# Substitutions in a minibinder against a Clostridium DUF4351 protein

A lone phenylalanine was the only aromatic residue in the site addressed on the target, a DUF4351 domain-containing protein from Clostridium. The rest of this helical surface mixed lysines, aliphatic side chains and glycines with a few acidic and polar groups.

Target sequence, possibly one domain of the protein: MTEIGKMIRDEGLKEGRQEGLKEGMEIGKVELLIKQLIKKFKKIPSEYEEKIKKLPVTTIDVIATDIFVLEFVKDLDEYF

Starting design, a helical minibinder of 76 residues: SRMIAFLAARAIASALGKAKDPDLGRSMRARIEETYAAMVAEDPDDTDDSDDRMADAFIDVMLEEIERWKARRRAA

Predicted complex (target, then binder):
Amino acid sequence: MTEIGKMIRDEGLKEGRQEGLKEGMEIGKVELLIKQLIKKFKKIPSEYEEKIKKLPVTTIDVIATDIFVLEFVKDLDEYF
Amino acid sequence: SRMIAFLAARAIASALGKAKDPDLGRSMRARIEETYAAMVAEDPDDTDDSDDRMADAFIDVMLEEIERWKARRRAA
């Protein structure tokens, strides 16, 4: 195992760690959004929770910035 | 983990700042950071590993800052 081999391994470990943290943050955003919706509307049907969990992160960000203009759970249909 | 919830909450605050108002994003982020620091200081070893409590604290802060931001805009 040469110095070049160690450098490549170290760079691979850094990239894997960053990817894991990024994925965790994306999951955390979805979980926070669902909790915000439940606080706002008291409850949401489980089918909406499942649909939200499948949305792209970019759409999750849009919903999170629009949450205070949503009046009804049905307003979420426009993001699906 | 409480760190993941913190990073997610901070990222949402930044998105709100870009989409709505940089002052809203900045104040919300600052309060999220304060809340996280206080909770870490109370439990440095993370022995009370309740993701629900951390998420609830951040959501409360975010809702409070949104309501304050809405009130400022109505007064202006």

All structures and changes in binding described here were computed by a structure prediction model, and none was measured at the bench.

In the starting design, binder helix 1 lay against target G24, M25, G28, K29 and L32 and continued toward A64 and T65. Binder helix 3 met target L32, K35, Q36, K39 and F68. Each round modified the best design so far, the incumbent, and was compared with it.

## Round 1: D56L

The substitution D56L, in binder helix 3, ranked worse than the starting design. The aspartate had only grazed target K39, and the leucine variant could not be placed on the target with confidence. A negative charge may have suited this lysine-rich stretch even without close contact.

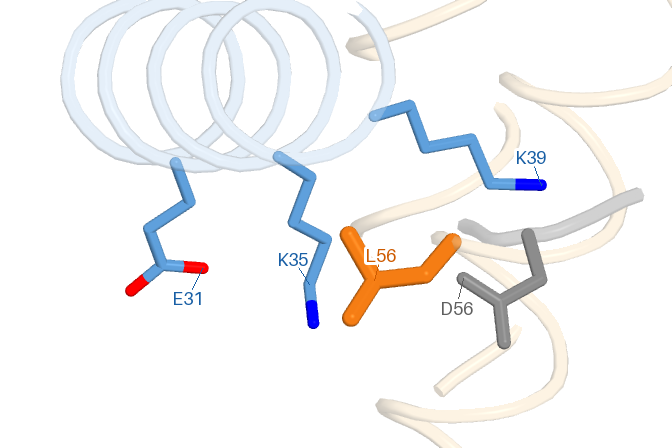
D56L is laid onto the earlier design's pose, with the old side chain in gray, the new one in orange, and target E31, K35 and K39 in blue. These views use one predicted model apiece and draw its polar contacts as dashes; the text goes by what most predictions agree on, which may be fewer bonds.

## Round 2: I59Y

Computed binding went up sharply with I59Y, and this variant became the incumbent. In helix 3, isoleucine had rested against target L32, K35, Q36 and K39. Tyrosine kept Q36 and K39 and exchanged the others for K40 and F68. Its ring plausibly spanned the space between the lysine chains and the phenylalanine, with a hydroxyl compatible with the polar surroundings.

Elsewhere, binder D56 formed a salt bridge with target K39. The gain came although helix 1 lost some packing on target L32 and T65, and binder D51 approached the like-charged target E31.

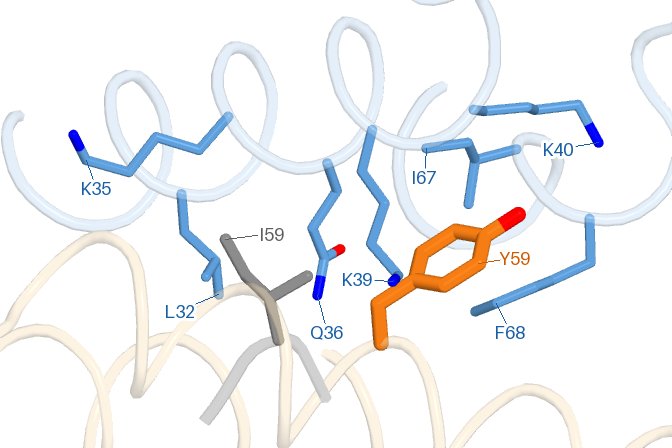
I59Y is shown with target L32, K35, Q36, K39, K40, I67 and F68.

## Round 3: A8W

A8W, in helix 1, ranked far worse than the incumbent. Alanine had sat against target K29, whereas the tryptophan variant had no reliable binding position. The neighboring target G28 lacks a side chain and allows helices to approach closely, so an indole ring probably demanded too much room.

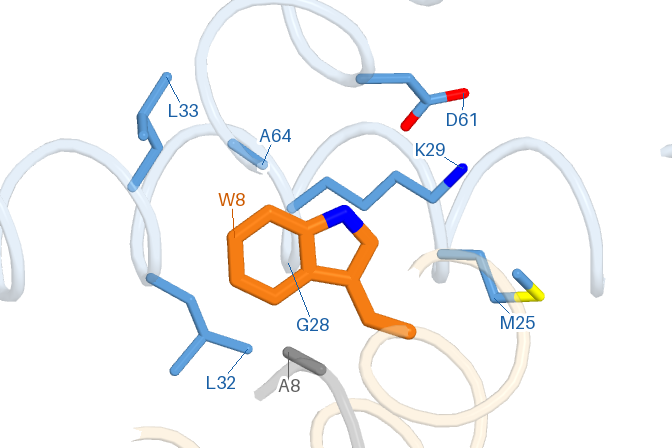
A8W is shown among target residues including M25, G28, K29 and L32.

## Round 4: L16G

With L16G, computed binding went down. The helix 1 leucine had packed against target T65, which glycine scarcely reached. New contacts from binder I12 to target K29 and from binder D51 to target K35 did not compensate. The likely cost was lost nonpolar surface, perhaps compounded by glycine's tendency to destabilize helices.

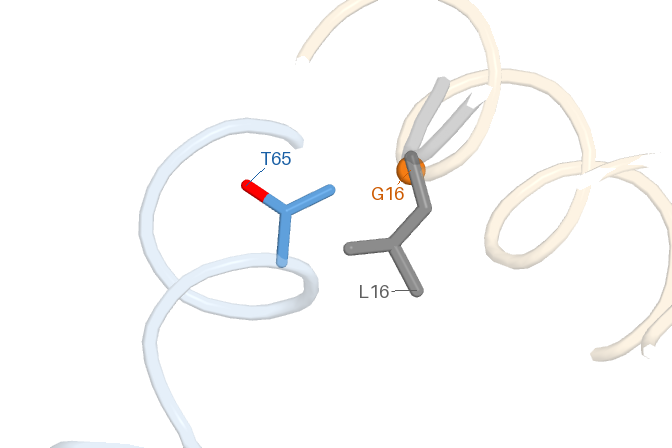
L16G is shown beside target T65.

## Round 5: L7V, K20E and K70V

The combination of L7V, K20E and K70V ranked far worse. Binder L7 had packed against target M25, while binder K20 and K70 had only brushed target T65 and V69, respectively. No dependable complex emerged for the variant. Valine may have been too short to reach M25, or the new glutamate may have been repelled by target D66, but the effects could not be separated.

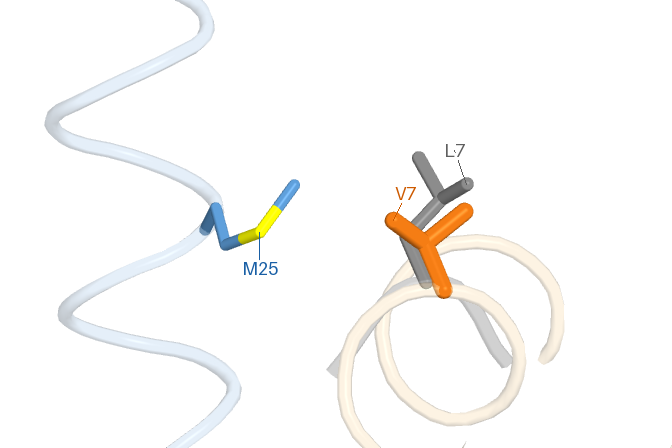
L7V is shown beside target M25.

## Round 6: Y59E

Y59E sent computed binding steeply down. Tyrosine had engaged target Q36, K39, K40 and F68, and with glutamate the binder's placement became uncertain. An acid might seem a natural partner for the lysines, but the result suggested that this position depended on packing against their hydrocarbon segments and the phenylalanine ring.

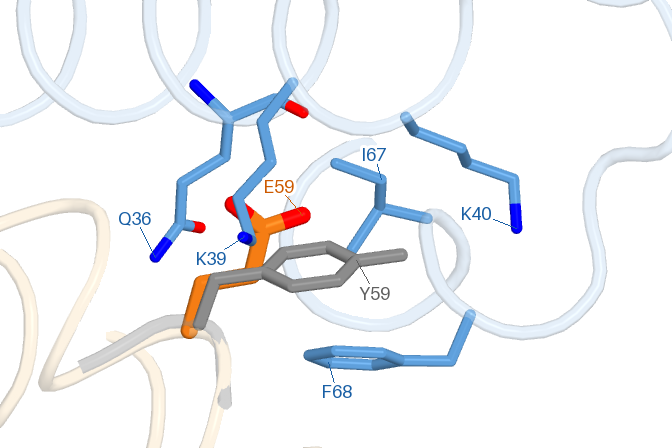
Y59E is laid onto the earlier design's pose, with target Q36, K39, K40, I67 and F68.

## Round 7: Y59Q

The neutral substitution Y59Q also ranked far worse. The tyrosine's contacts again gave way to an uncertain arrangement. Because glutamine resembles glutamate in size but carries no charge, the two rounds together pointed to loss of the broad ring as the main cost.

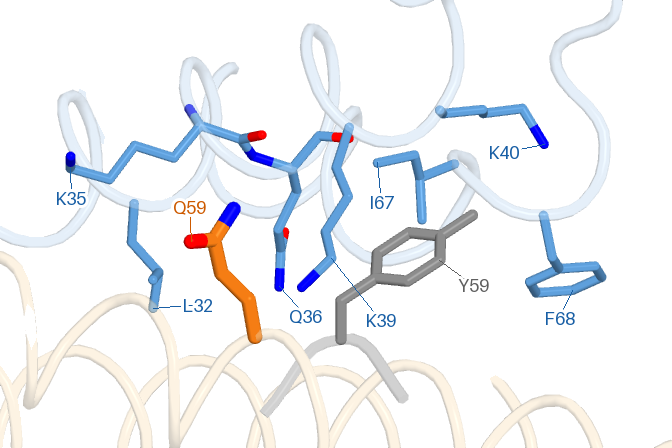
Y59Q is shown with target L32, K35, Q36, K39, K40, I67 and F68.

## Round 8: F58H

Computed binding went down with F58H in helix 3. Both phenylalanine and histidine made only marginal contact with target Q36, so the interface contacts did not explain the result. The more hydrophobic ring may have supported the binder's own fold.

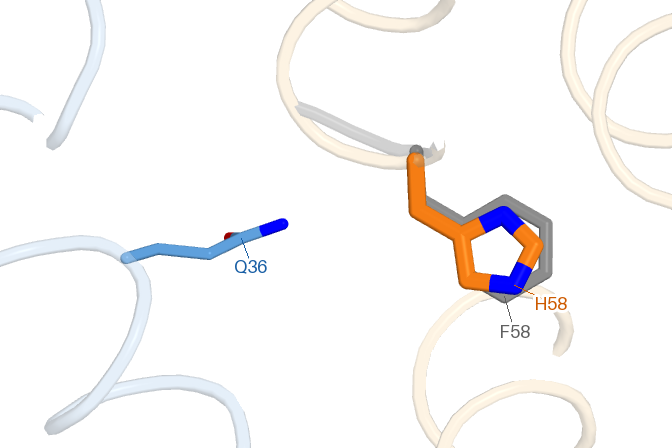
F58H is shown near target Q36.

## Round 9: A55I

The A55I variant ranked far worse. In helix 3, alanine had packed against target K35 and made a backbone hydrogen bond to target Q36. Isoleucine touched K35 and L32 but lacked that bond. Binder I12 gained target L32, while binder L7 lost target M25 and binder Y59 lost target K40. The larger side chain apparently disturbed a close fit, with effects across the interface.

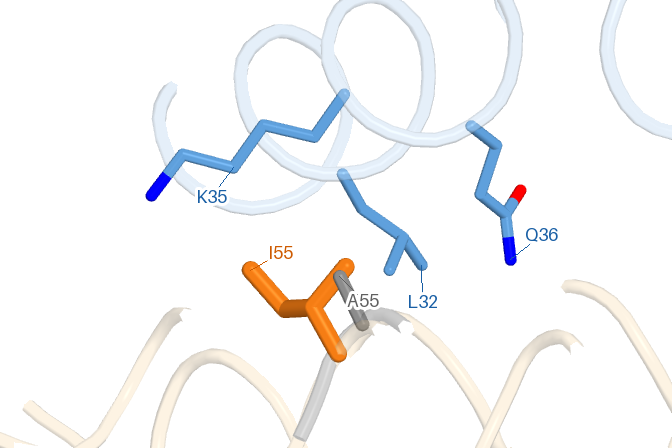
A55I is shown with target L32, K35 and Q36.

## Round 10: M62I

M62I brought a large drop in computed binding. The helix 3 methionine had lain against target F68, and the isoleucine variant could not be positioned reliably. Both residues are hydrophobic, so the particular shape and bulk of isoleucine may have fitted poorly beside the ring.

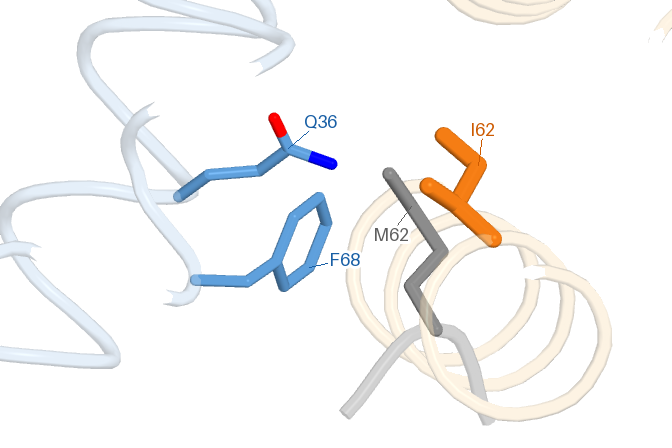
M62I is shown with target Q36 and F68.

## Round 11: V40L

V40L left the ranking essentially unchanged and was not carried forward. Neither side chain at this helix 2 position made consistent contact with the target, in keeping with a neutral outcome. Binder D51 no longer sat close to target E31, but separating these like charges brought no evident benefit.

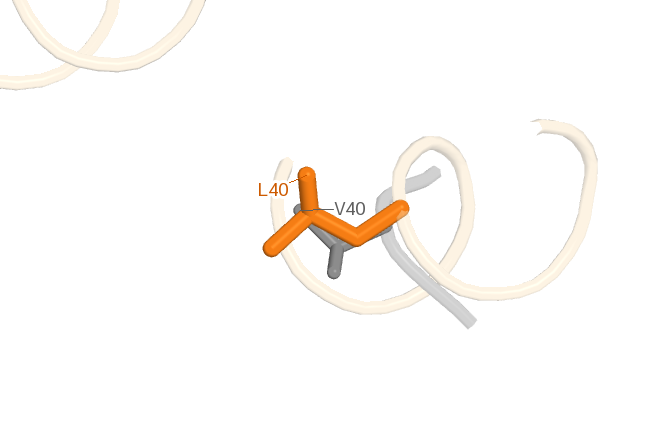
V40L is shown with no target residue close enough to be drawn.

## Round 12: L16Y

L16Y ranked better and joined I59Y in the incumbent. Where leucine had packed only against target T65, tyrosine contacted A64, T65 and F68 and formed a hydrogen bond to the backbone of A64. Binder A15 also came against target D61, and binder K20 against target T65. Together with the glycine result, this suggested that the position rewarded reach, with the ring supplying surface and the hydroxyl a polar anchor.

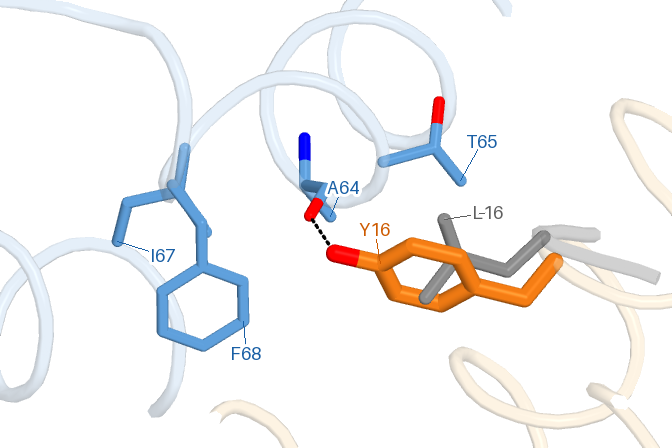
L16Y is shown with target A64, T65, I67 and F68.

## Round 13: A5I

Computed binding went up with A5I, which was retained. Near the start of helix 1, alanine had hardly reached target L32, whereas isoleucine packed against it. Pairing these aliphatic side chains probably buried more nonpolar surface, enough to outweigh the lost contact between binder L7 and target M25.

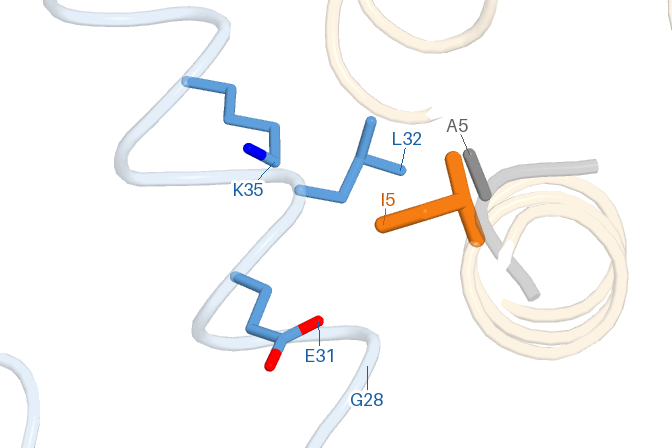
A5I is shown with target G28, E31, L32 and K35.

## Round 14: I4Y, A55L and D56A

Made together, I4Y, A55L and D56A ranked far worse. Binder I4 had only skimmed target G24 and G28, and tyrosine settled against G24. Leucine at position 55 kept target K35 and added L32, but lost the backbone hydrogen bond to Q36. Alanine at position 56 gave up most of the aspartate's contact with target K39.

Binder I5 and A8 both lost target L32, as though the new leucine had displaced them. The pattern echoed A55I and D56L, although no single substitution could be blamed.

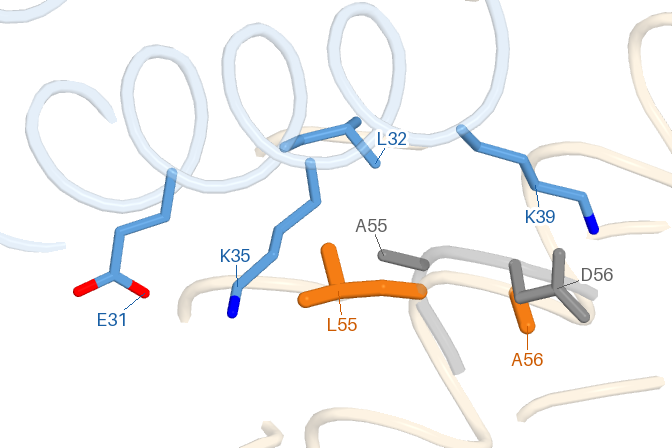
A55L and D56A are shown with target E31, L32, K35 and K39.

## Round 15: I5Y, A8F and I66W

Computed binding fell a long way with I5Y, A8F and I66W. Tyrosine at position 5 traded packing on target L32 for a hydrogen bond to E31 and contact with K35. Phenylalanine at position 8 kept target G28 and K29 but exchanged L32 for M25. Tryptophan at position 66 kept target F68 and added V69.

Binder K20 gained a salt bridge with target D66, binder Y59 reached target I67, and binder D51 moved away from target E31. However, binder I12 lost target K29, and binder A55 lost its backbone hydrogen bond to target Q36. The added rings may have forced the helices out of their close fit, consistent with A8W.

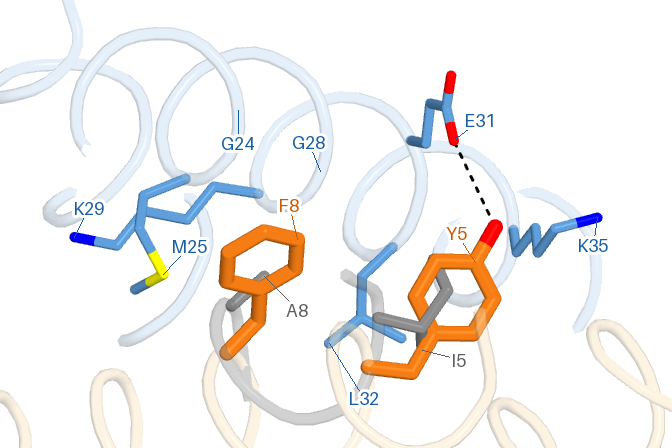
A8F and I5Y are shown among target residues including M25, G28, K29, E31, L32 and K35.

## Round 16: A19R

A19R ranked about level with the incumbent and was not kept. The helix 1 alanine had no persistent target contact, while arginine lay against target V62 and T65 and hydrogen-bonded to T65. The cost of ordering and partly desolvating a long, charged side chain may have canceled these gains.

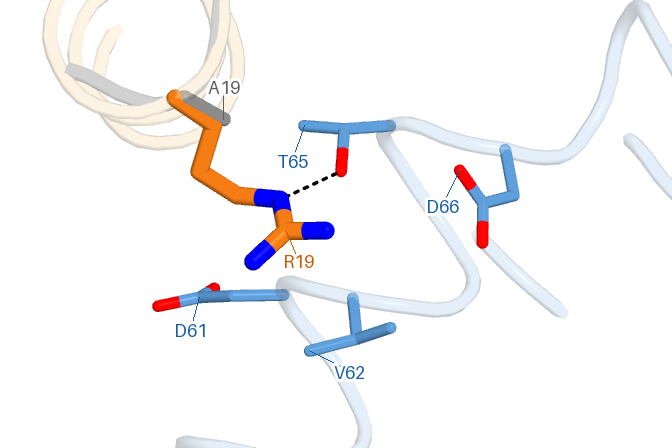
A19R is shown with target D61, V62, T65 and D66.

## Round 17: D60E

Computed binding held roughly steady with D60E, so the incumbent kept its aspartate. Both acids formed a salt bridge from helix 3 to target K39, and the longer glutamate also packed against that lysine. The charge pairing appeared insensitive to the extra length.

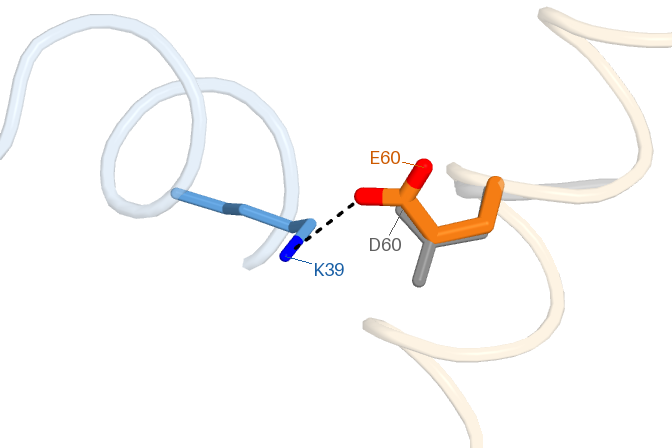
D60E is shown beside target K39.

## Round 18: A15V, D52W and M62T

The variant carrying A15V, D52W and M62T ranked better and became the incumbent. Valine at position 15 kept the alanine's contact with target D61 and added T65. Tryptophan at position 52 replaced a salt bridge to target K35 with packing against K35 and I38. Threonine at position 62 maintained contact with target F68. Binder Y59 gained target I67, while binder Y16 lost target F68.

Added nonpolar contact was a plausible source of the gain, but no substitution was tested alone. Threonine branches at the same carbon as isoleucine, so branching by itself seemed an unlikely explanation for the M62I result.

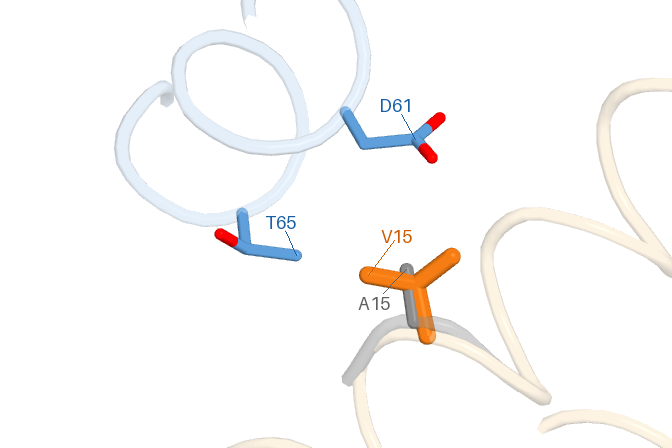
A15V is shown with target D61 and T65.

## The design with A5I, A15V, L16Y, D52W, I59Y and M62T

The incumbent after round 18 was the best design overall. It ranked far better than the starting design, and its interface was predicted with confidence.

Final sequence: SRMIIFLAARAIASVYGKAKDPDLGRSMRARIEETYAAMVAEDPDDTDDSDWRMADAFYDVTLEEIERWKARRRAA

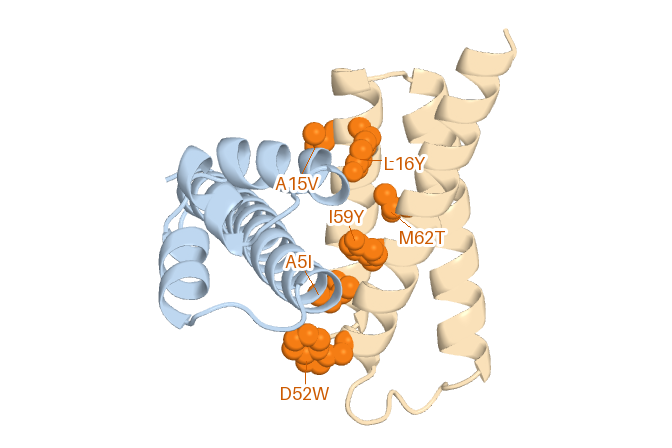
The whole final complex is shown with the target in pale blue, the binder in pale orange, and side chains that differ from the start as orange spheres.

## What the predictions favored

On helix 3, the predictions favored tyrosine at binder position 59, spanning target Q36, K39, K40, I67 and F68. Isoleucine, glutamate and glutamine all ranked far below it. Acidic residues at binder positions 56 and 60 suited target K39, and phenylalanine was preferred to histidine at binder position 58. Binder T62, L63 and I66 covered target F68.

On helix 1, the predictions favored an aliphatic isoleucine at position 5 against target L32, and a tyrosine at position 16 able to reach the backbone of target A64. Binder V15, W52 and T62 were supported only as a set.

Binder positions 8 and 55 fared best as alanine, since every variant that enlarged either had much lower computed binding. The predictions also argued against glycine at binder position 16, isoleucine at 62 and removal of the acid at 56. Overall, they favored longer side chains where a target surface was still within reach, and small ones where the helices already met closely.